# Designing a nanobody against a SnoaL-like domain

Our target is a SnoaL-like domain from Corynebacterium: MNLSPDITPEGAGSIVNNSIRFDRSLAGSVEEIFEAVYAIMVSPDGTVDFHYGDDGNATGEVLTKDVPHTLVHTWSGPGLPVSTVTWKCGEGSIRLLHEGVVGDEAVEYAVCWHLTLDRLSGDTSDVDKLYQYYGHVA

Our starting nanobody, numbered sequentially along the chain: DVQLVESGGGLVQPGGSLRLSCAASESTFSRFSMAWYRQGPGEQRELVAVIPPMGFIQYADSVKGRFTISRDNAKNMVYLLMSNLRPEDTAVYYCNRVRGTPWGQGTQVTVSS

Here is the predicted structure of the unmutated complex.
């Protein structure tokens, strides 16, 4: 387990017991934050995918849409089990919980969510260092 | 054992294009992020592009809009299409799993008039 603060990326999440958690502070009302999450994750036709970029290969379905607080959806990549992602939005805050994640795939998901959350807040991260960090703590 | 064989490098004029290929070990290829790295003369190896099994493809800022990484999981291949090449892209290019070892021999790309 990594306990050194000098190698922990800004805004890092945790991987514990087949779950990935993030807590982030960012500008915006709960309504603005929910709208941003929804716009990134859900296409106009209601399908869940990486909608703000050209190069995603995971999909899902919306399970719960409790505006402006909660979005729950499934998530699966090619050849991977279906898992569940919960977004909880608050005033100036966002919380992500991804359940049902095992093995080396947890690192891939954690990096994916770290970068997604960075896009929501307008931040950037060194991708190689993210893989180093999450691979170490997983 | 894990084998990585890079190919497709060569000498090219500025503004030219090359397509690099990487043949990788079969058994777990589709489950891992694959990446291209490069190392210029006297420099540290740097990440160029990452193609995860799921999630977003990532590029170094210096190559965004010019390079395209792709993969063919059925063939255990990773590709890097490089366009609008510049002299500063001159390097040995390597592919690997992110955080993977060992490294292959790499493939030399030289951009010079």
């Amino acid at each position: 387990m990594n306990l050194s603060p000098d190698i922990t990326p800004e805004g890092a999440g945790s991987i514990v017991n087949n779950s990935i958690r993030f807590d982030r502070s960012l500008a915006g009302s709960v309504e603005e934050i929910f709208e941003a999450v929804y716009a990134i994750m859900v296409s106009p036709d209601g399908t869940v995918d990486f909608h703000y970029g050209d190069d995603g290969n995971a999909t899902g379905e919306v399970l719960t849409k409790d505006v402006p607080h909660t979005l729950v959806h499934t998530w699966s990549g090619p050849g991977l089990p279906v898992s569940t992602v919960t977004w909880k939005c608050g005033e100036g805050s966002i919380r992500l919980l991804h359940e049902g994640v095992v093995g080396d795939e947890a690192v891939e998901y954690a990096v994916c969510w770290h970068l997604t959350l960075d896009r929501l807040s307008g931040d950037t991260s060194d991708v190689d260092k993210l893989y180093q960090y999450y691979g170490h703590v997983a | 054992d894990v084998q990585l064989v890079e190919s497709g490098g060569g000498l090219v004029q500025p503004g030219g294009s090359l397509r690099l290929s990487c043949a990788a070990s079969e058994s777990t290829f589709s489950r891992f992020s694959m990446a291209w790295y490069r190392q210029g003369p006297g420099e540290q190896r740097e990440l160029v592009a990452v193609i995860p099994p799921m999630g977003f493809i990532q590029y170094a800022d210096s190559v965004k809009g010019r390079f395209t990484i792709s993969r063919d999981n059925a063939k255990n291949m990773v590709y890097l299409l490089m366009s609008n090449l510049r002299p500063e892209d001159t390097a040995v290019y390597y592919c690997n799993r992110v955080r993977g070892t060992p490294w292959g021999q790499g493939t030399q790309v030289t951009v010079s008039s």

Every structure and binding effect here, however believable, is computed rather than measured.

## Candidate 1: F56Y

We begin in the binder's CDR2 with F56Y, which is predicted to strengthen binding. The phenylalanine rests against target F50, T116 and R119. Tyrosine keeps those neighbours and adds target Y52 and L115. Plausibly, a ring with a polar tip suits this partly greasy, partly polar surface. This becomes the parent sequence, our base for further changes.

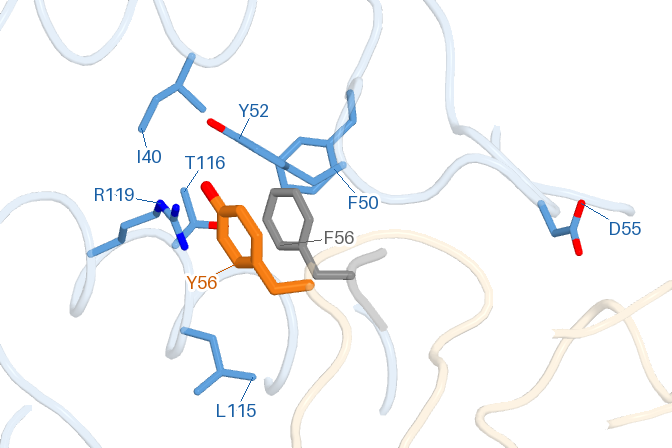
F56Y near target F50, Y52, L115, T116 and R119, with the old side chain gray, the new one orange and the target blue. Each close-up shows one of several predicted models, with close polar atoms joined by dashes; some don't hold up in repeat predictions, and the text doesn't count them.

## Candidate 2: P53M/M54F

With P53M/M54F, also in CDR2, predicted affinity rises sharply. Where proline touches only target E108, methionine also reaches P78 and Y109, and its backbone hydrogen-bonds to target N57. At binder position 54, methionine lies against target A58, Y109 and C112, whereas phenylalanine settles among F50, W75, Y109, C112 and W113. That looks like a ring filling an aromatic pocket, though we cannot divide the credit between the changes. Both join the parent sequence.

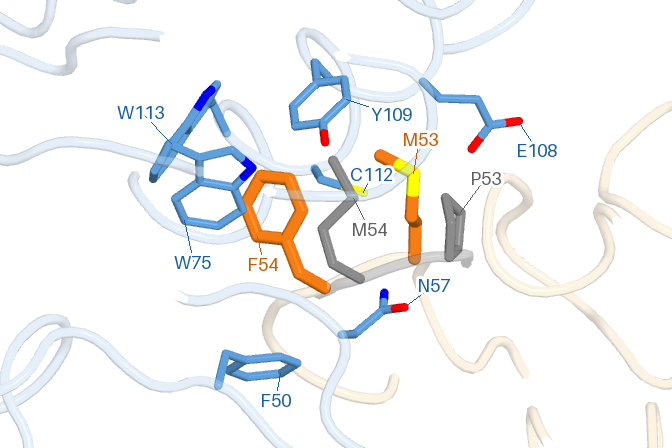
P53M/M54F with target F50, N57, W75, E108, Y109, C112 and W113.

## Candidate 3: F54M/V98G

Combining F54M with V98G in CDR3 is predicted to diminish binding severely. The pocket loses its ring, and glycine removes the side chain that leans on target Y131. No reliable bound structure emerges, so either loss, or both, could be responsible. The parent sequence stays.

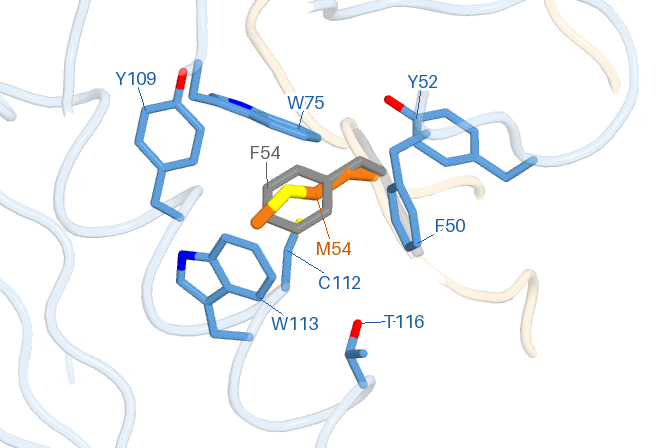
The F54M change among target F50, W75, Y109, C112 and W113.

## Candidate 4: F54M/Y56F

F54M/Y56F undoes earlier changes and is predicted to weaken binding. Methionine still reaches all the pocket residues that phenylalanine does, though a flexible chain may fill the space less snugly. Binder F56 keeps target R119 but lets go of T116. We keep the parent sequence, and note that M54 can hold a pose, which casts some suspicion on V98G in the previous pair.

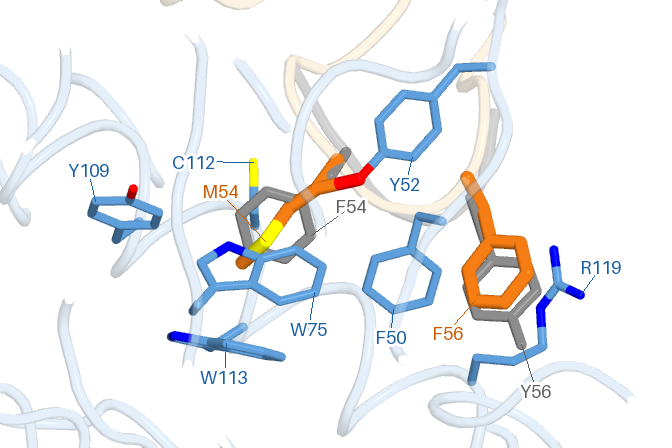
F54M/Y56F with target F50, W75, Y109, W113 and R119.

## Candidate 5: G55M

Predicted affinity falls with G55M, in CDR2. Methionine retains glycine's backbone hydrogen bond to target Y52 and adds packing against I40, F50 and T116. But binder F54 loses target F50, and binder Q58 loses target L115. The added side chain may crowd its neighbours, or the loop may need glycine's flexibility. Glycine stays.

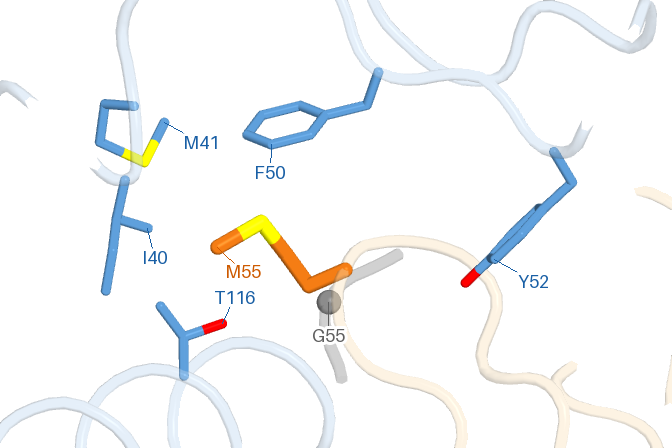
G55M beside target I40, F50, Y52 and T116.

## Candidate 6: S33K

In CDR1, S33K is predicted to weaken binding drastically. Serine hydrogen-bonds to target E108 and Y131, and its backbone also bonds to E108. You might expect lysine to pair with that glutamate, yet the complex cannot be modelled with confidence. There is probably too little room for so long a side chain, and we leave it behind.

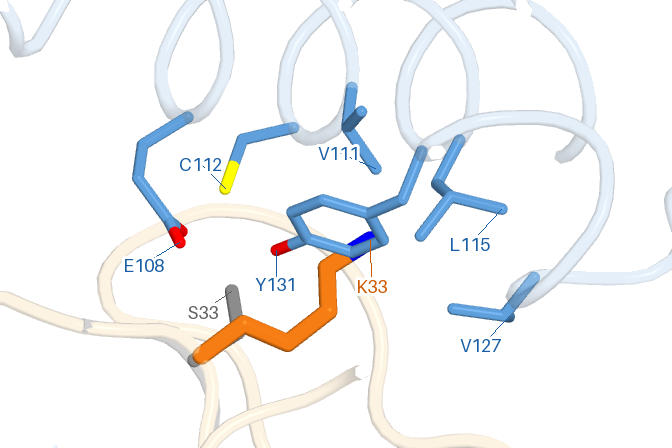
S33K laid onto the parent sequence's pose, near target E108, V111 and Y131.

## Candidate 7: F54M/V98F

For F54M/V98F, predicted affinity falls steeply. These changes replace the pocket ring and enlarge the valine that meets target Y131, and no trustworthy arrangement results. Since F54M is less damaging alongside Y56F, position 98 may prefer valine's size, although we never see it changed alone. Neither change is kept.

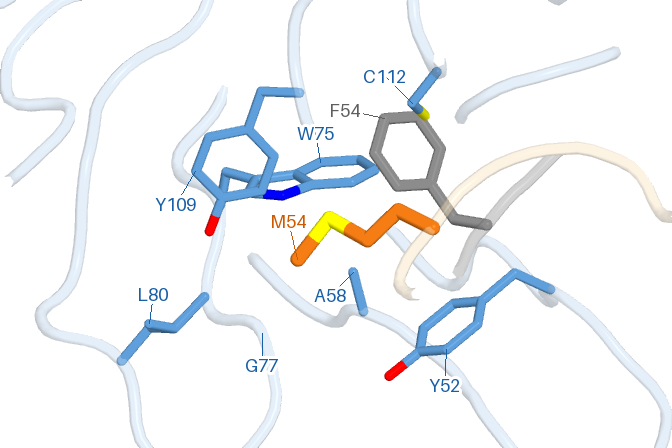
The F54M change near target Y52, A58, W75, L80 and Y109.

## Candidate 8: F54Y

F54Y adds just a hydroxyl, and it is predicted to diminish binding greatly. The ring still meets target F50, Y109 and C112, but it loses W75 and W113 and touches A58 instead. Binder Y56 also slips off target T116. The pocket seems unable to accommodate a polar tip, so phenylalanine remains.

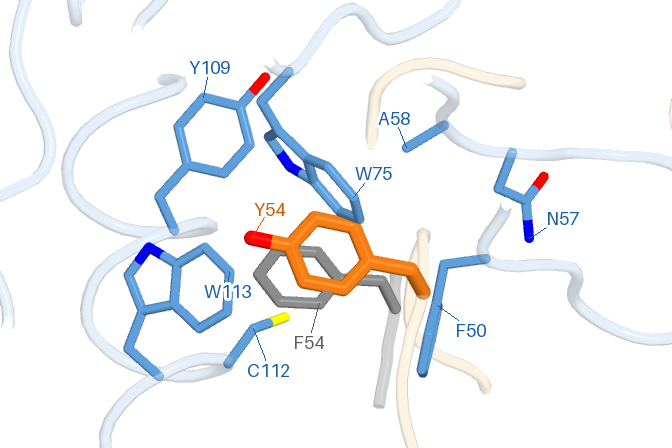
F54Y with target F50, A58, W75, Y109, C112 and W113.

## Candidate 9: R31K/S33Y

Back in CDR1, R31K/S33Y brings a large fall in predicted affinity. Arginine's salt bridge to target E105 disappears, and lysine merely grazes P78 despite carrying the same charge. Tyrosine lies against target E108 and Y131 without serine's hydrogen bonds. Binder M53 also loses its backbone bond to target N57. Any of these losses could matter, and we discard the pair.

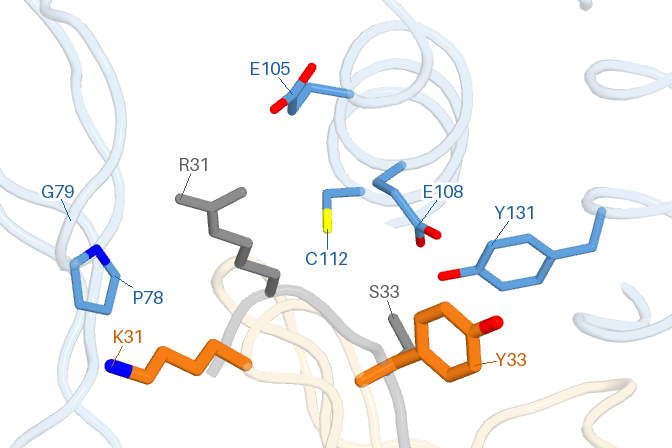
R31K/S33Y near target P78, E105, E108 and Y131.

## Candidate 10: F54N

F54N is predicted to weaken binding substantially. Asparagine touches target F50 and C112 and hydrogen-bonds to the C112 backbone, but it gives up W75, Y109 and W113, and the binder shifts on the target. A new hydrogen bond apparently cannot repay that lost aromatic packing. The parent sequence stands.

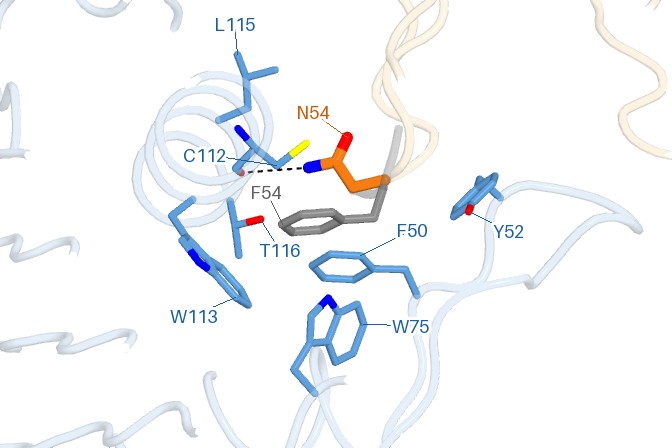
F54N with target F50, W75, C112 and W113.

## Candidate 11: S30N/F54E

Predicted affinity falls a long way with S30N/F54E. Binder S30, in CDR1, only brushes target N57 and P78, whereas F54 sits in the pocket. We get no dependable structure to inspect. Putting a negative charge among aromatic rings is the likelier culprit, but the changes come together, and both are dropped.

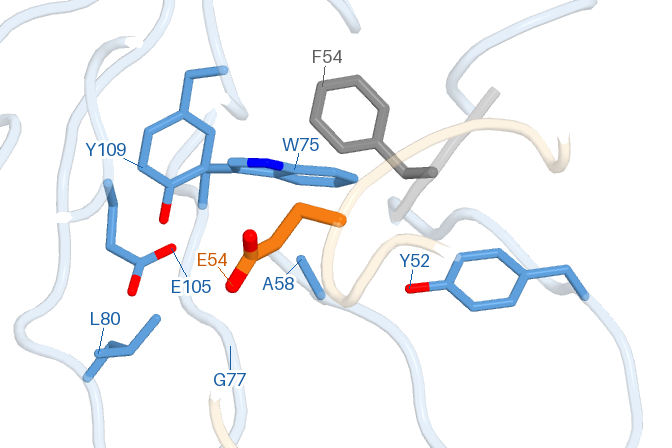
The F54E change near target Y52, A58, W75, L80 and Y109.

## Candidate 12: F54K

The opposite charge, F54K, is predicted to diminish binding heavily. Again the binder finds no convincing position. Lysine lacks phenylalanine's flat face for target W75 and W113, and burying its charge is probably costly. We hold on to F54.

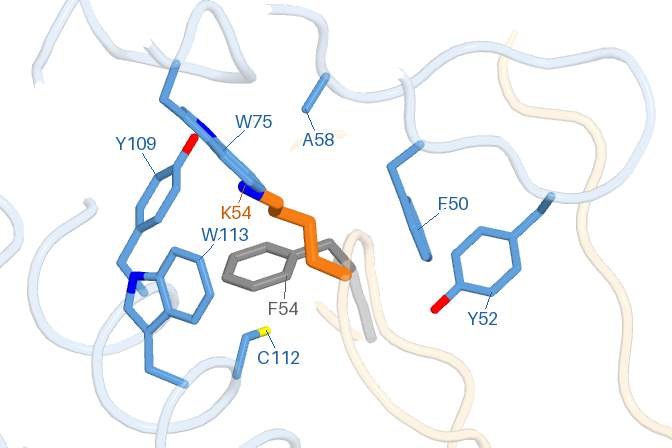
F54K laid onto the parent sequence's pose, among target F50, W75, Y109 and W113.

## Candidate 13: Q58W

Further along CDR2, Q58W is predicted to weaken binding. Glutamine touches target L115 and V127, while the larger tryptophan keeps only V127. Binder V50 also loses target V127, and binder I57 loses target Y52. The bulk seems to displace existing packing, so glutamine stays.

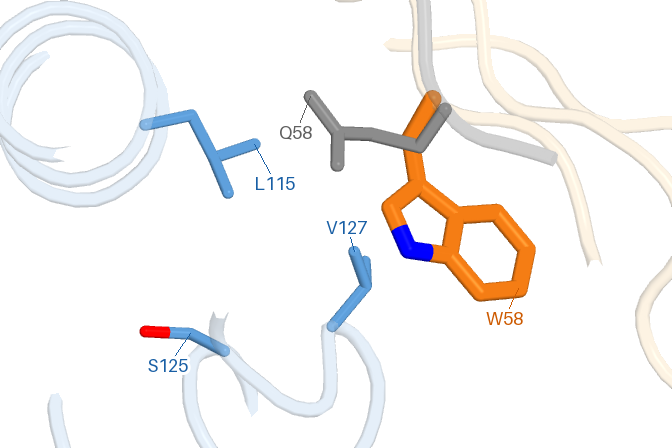
Q58W beside target L115, S125 and V127.

## Candidate 14: P52Y

P52Y, in the binder's CDR2, is predicted to boost binding. Proline offers a backbone hydrogen bond to the target's own Y52. The new tyrosine instead spreads across target V111, L115, V127 and Y131. Nearby contacts rearrange: binder F54 gains target Y52 and binder Y56 regains target L115, while binder M53 loses its bond to target N57. Covering this hydrophobic patch probably outweighs the lost bonds. This is our new parent sequence.

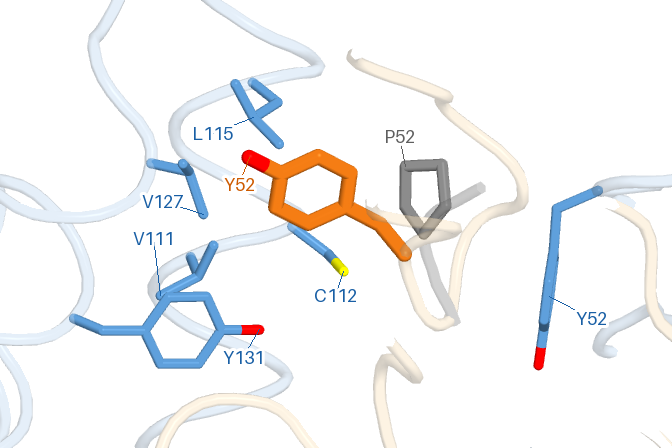
Binder P52Y with target Y52, V111, L115, V127 and Y131.

## Candidate 15: F32H

With F32H in CDR1, predicted affinity is essentially unchanged. Phenylalanine rests against target E108, and histidine hardly reaches it, suggesting that this contact contributes little. We keep the parent sequence.

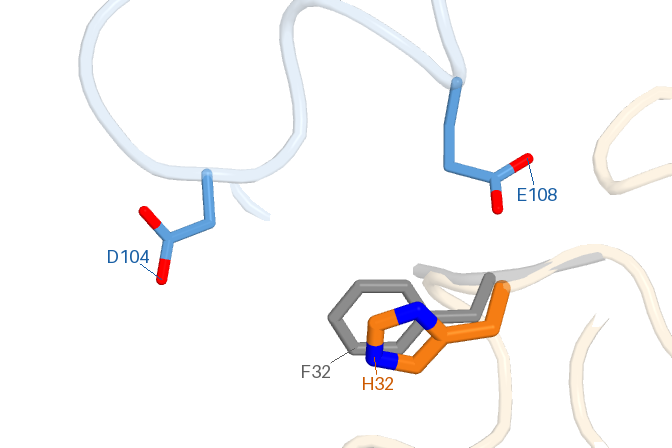
F32H near target D104 and E108.

## What the predictions favor

The best design is candidate 14, carrying P52Y/P53M/M54F/F56Y: DVQLVESGGGLVQPGGSLRLSCAASESTFSRFSMAWYRQGPGEQRELVAVIYMFGYIQYADSVKGRFTISRDNAKNMVYLLMSNLRPEDTAVYYCNRVRGTPWGQGTQVTVSS

Its interface is modelled with confidence, and it is predicted to bind far more strongly than the starting nanobody.

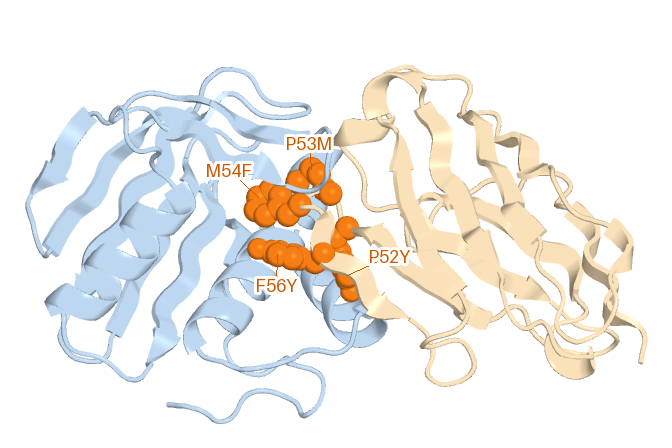
The final complex, with the target pale blue, the binder pale orange and the side chains that differ from the start as orange spheres.

So what does this target want? Above all, the predictions favor phenylalanine at binder position 54, in the pocket of target F50, Y52, W75, Y109, C112 and W113. Around it, they favor tyrosine at 52 over the target's hydrophobic helical patch, and tyrosine at 56, which in the final model hydrogen-bonds to target T116. Methionine at 53 lies along target E108, Y109 and C112, though its separate contribution is untested.

CDR1 supplies the polar partners: a small serine at 33 for target E108 and Y131, and arginine at 31 for target E105. In CDR3, valine at 98 covers target Y131. The evidence for both R31 and V98 comes only from paired changes.

The predictions argue against polar or charged groups at binder position 54, and against extra bulk at 33, 55 and 58. They reward large side chains where the target appears to have room, and existing contacts largely survive.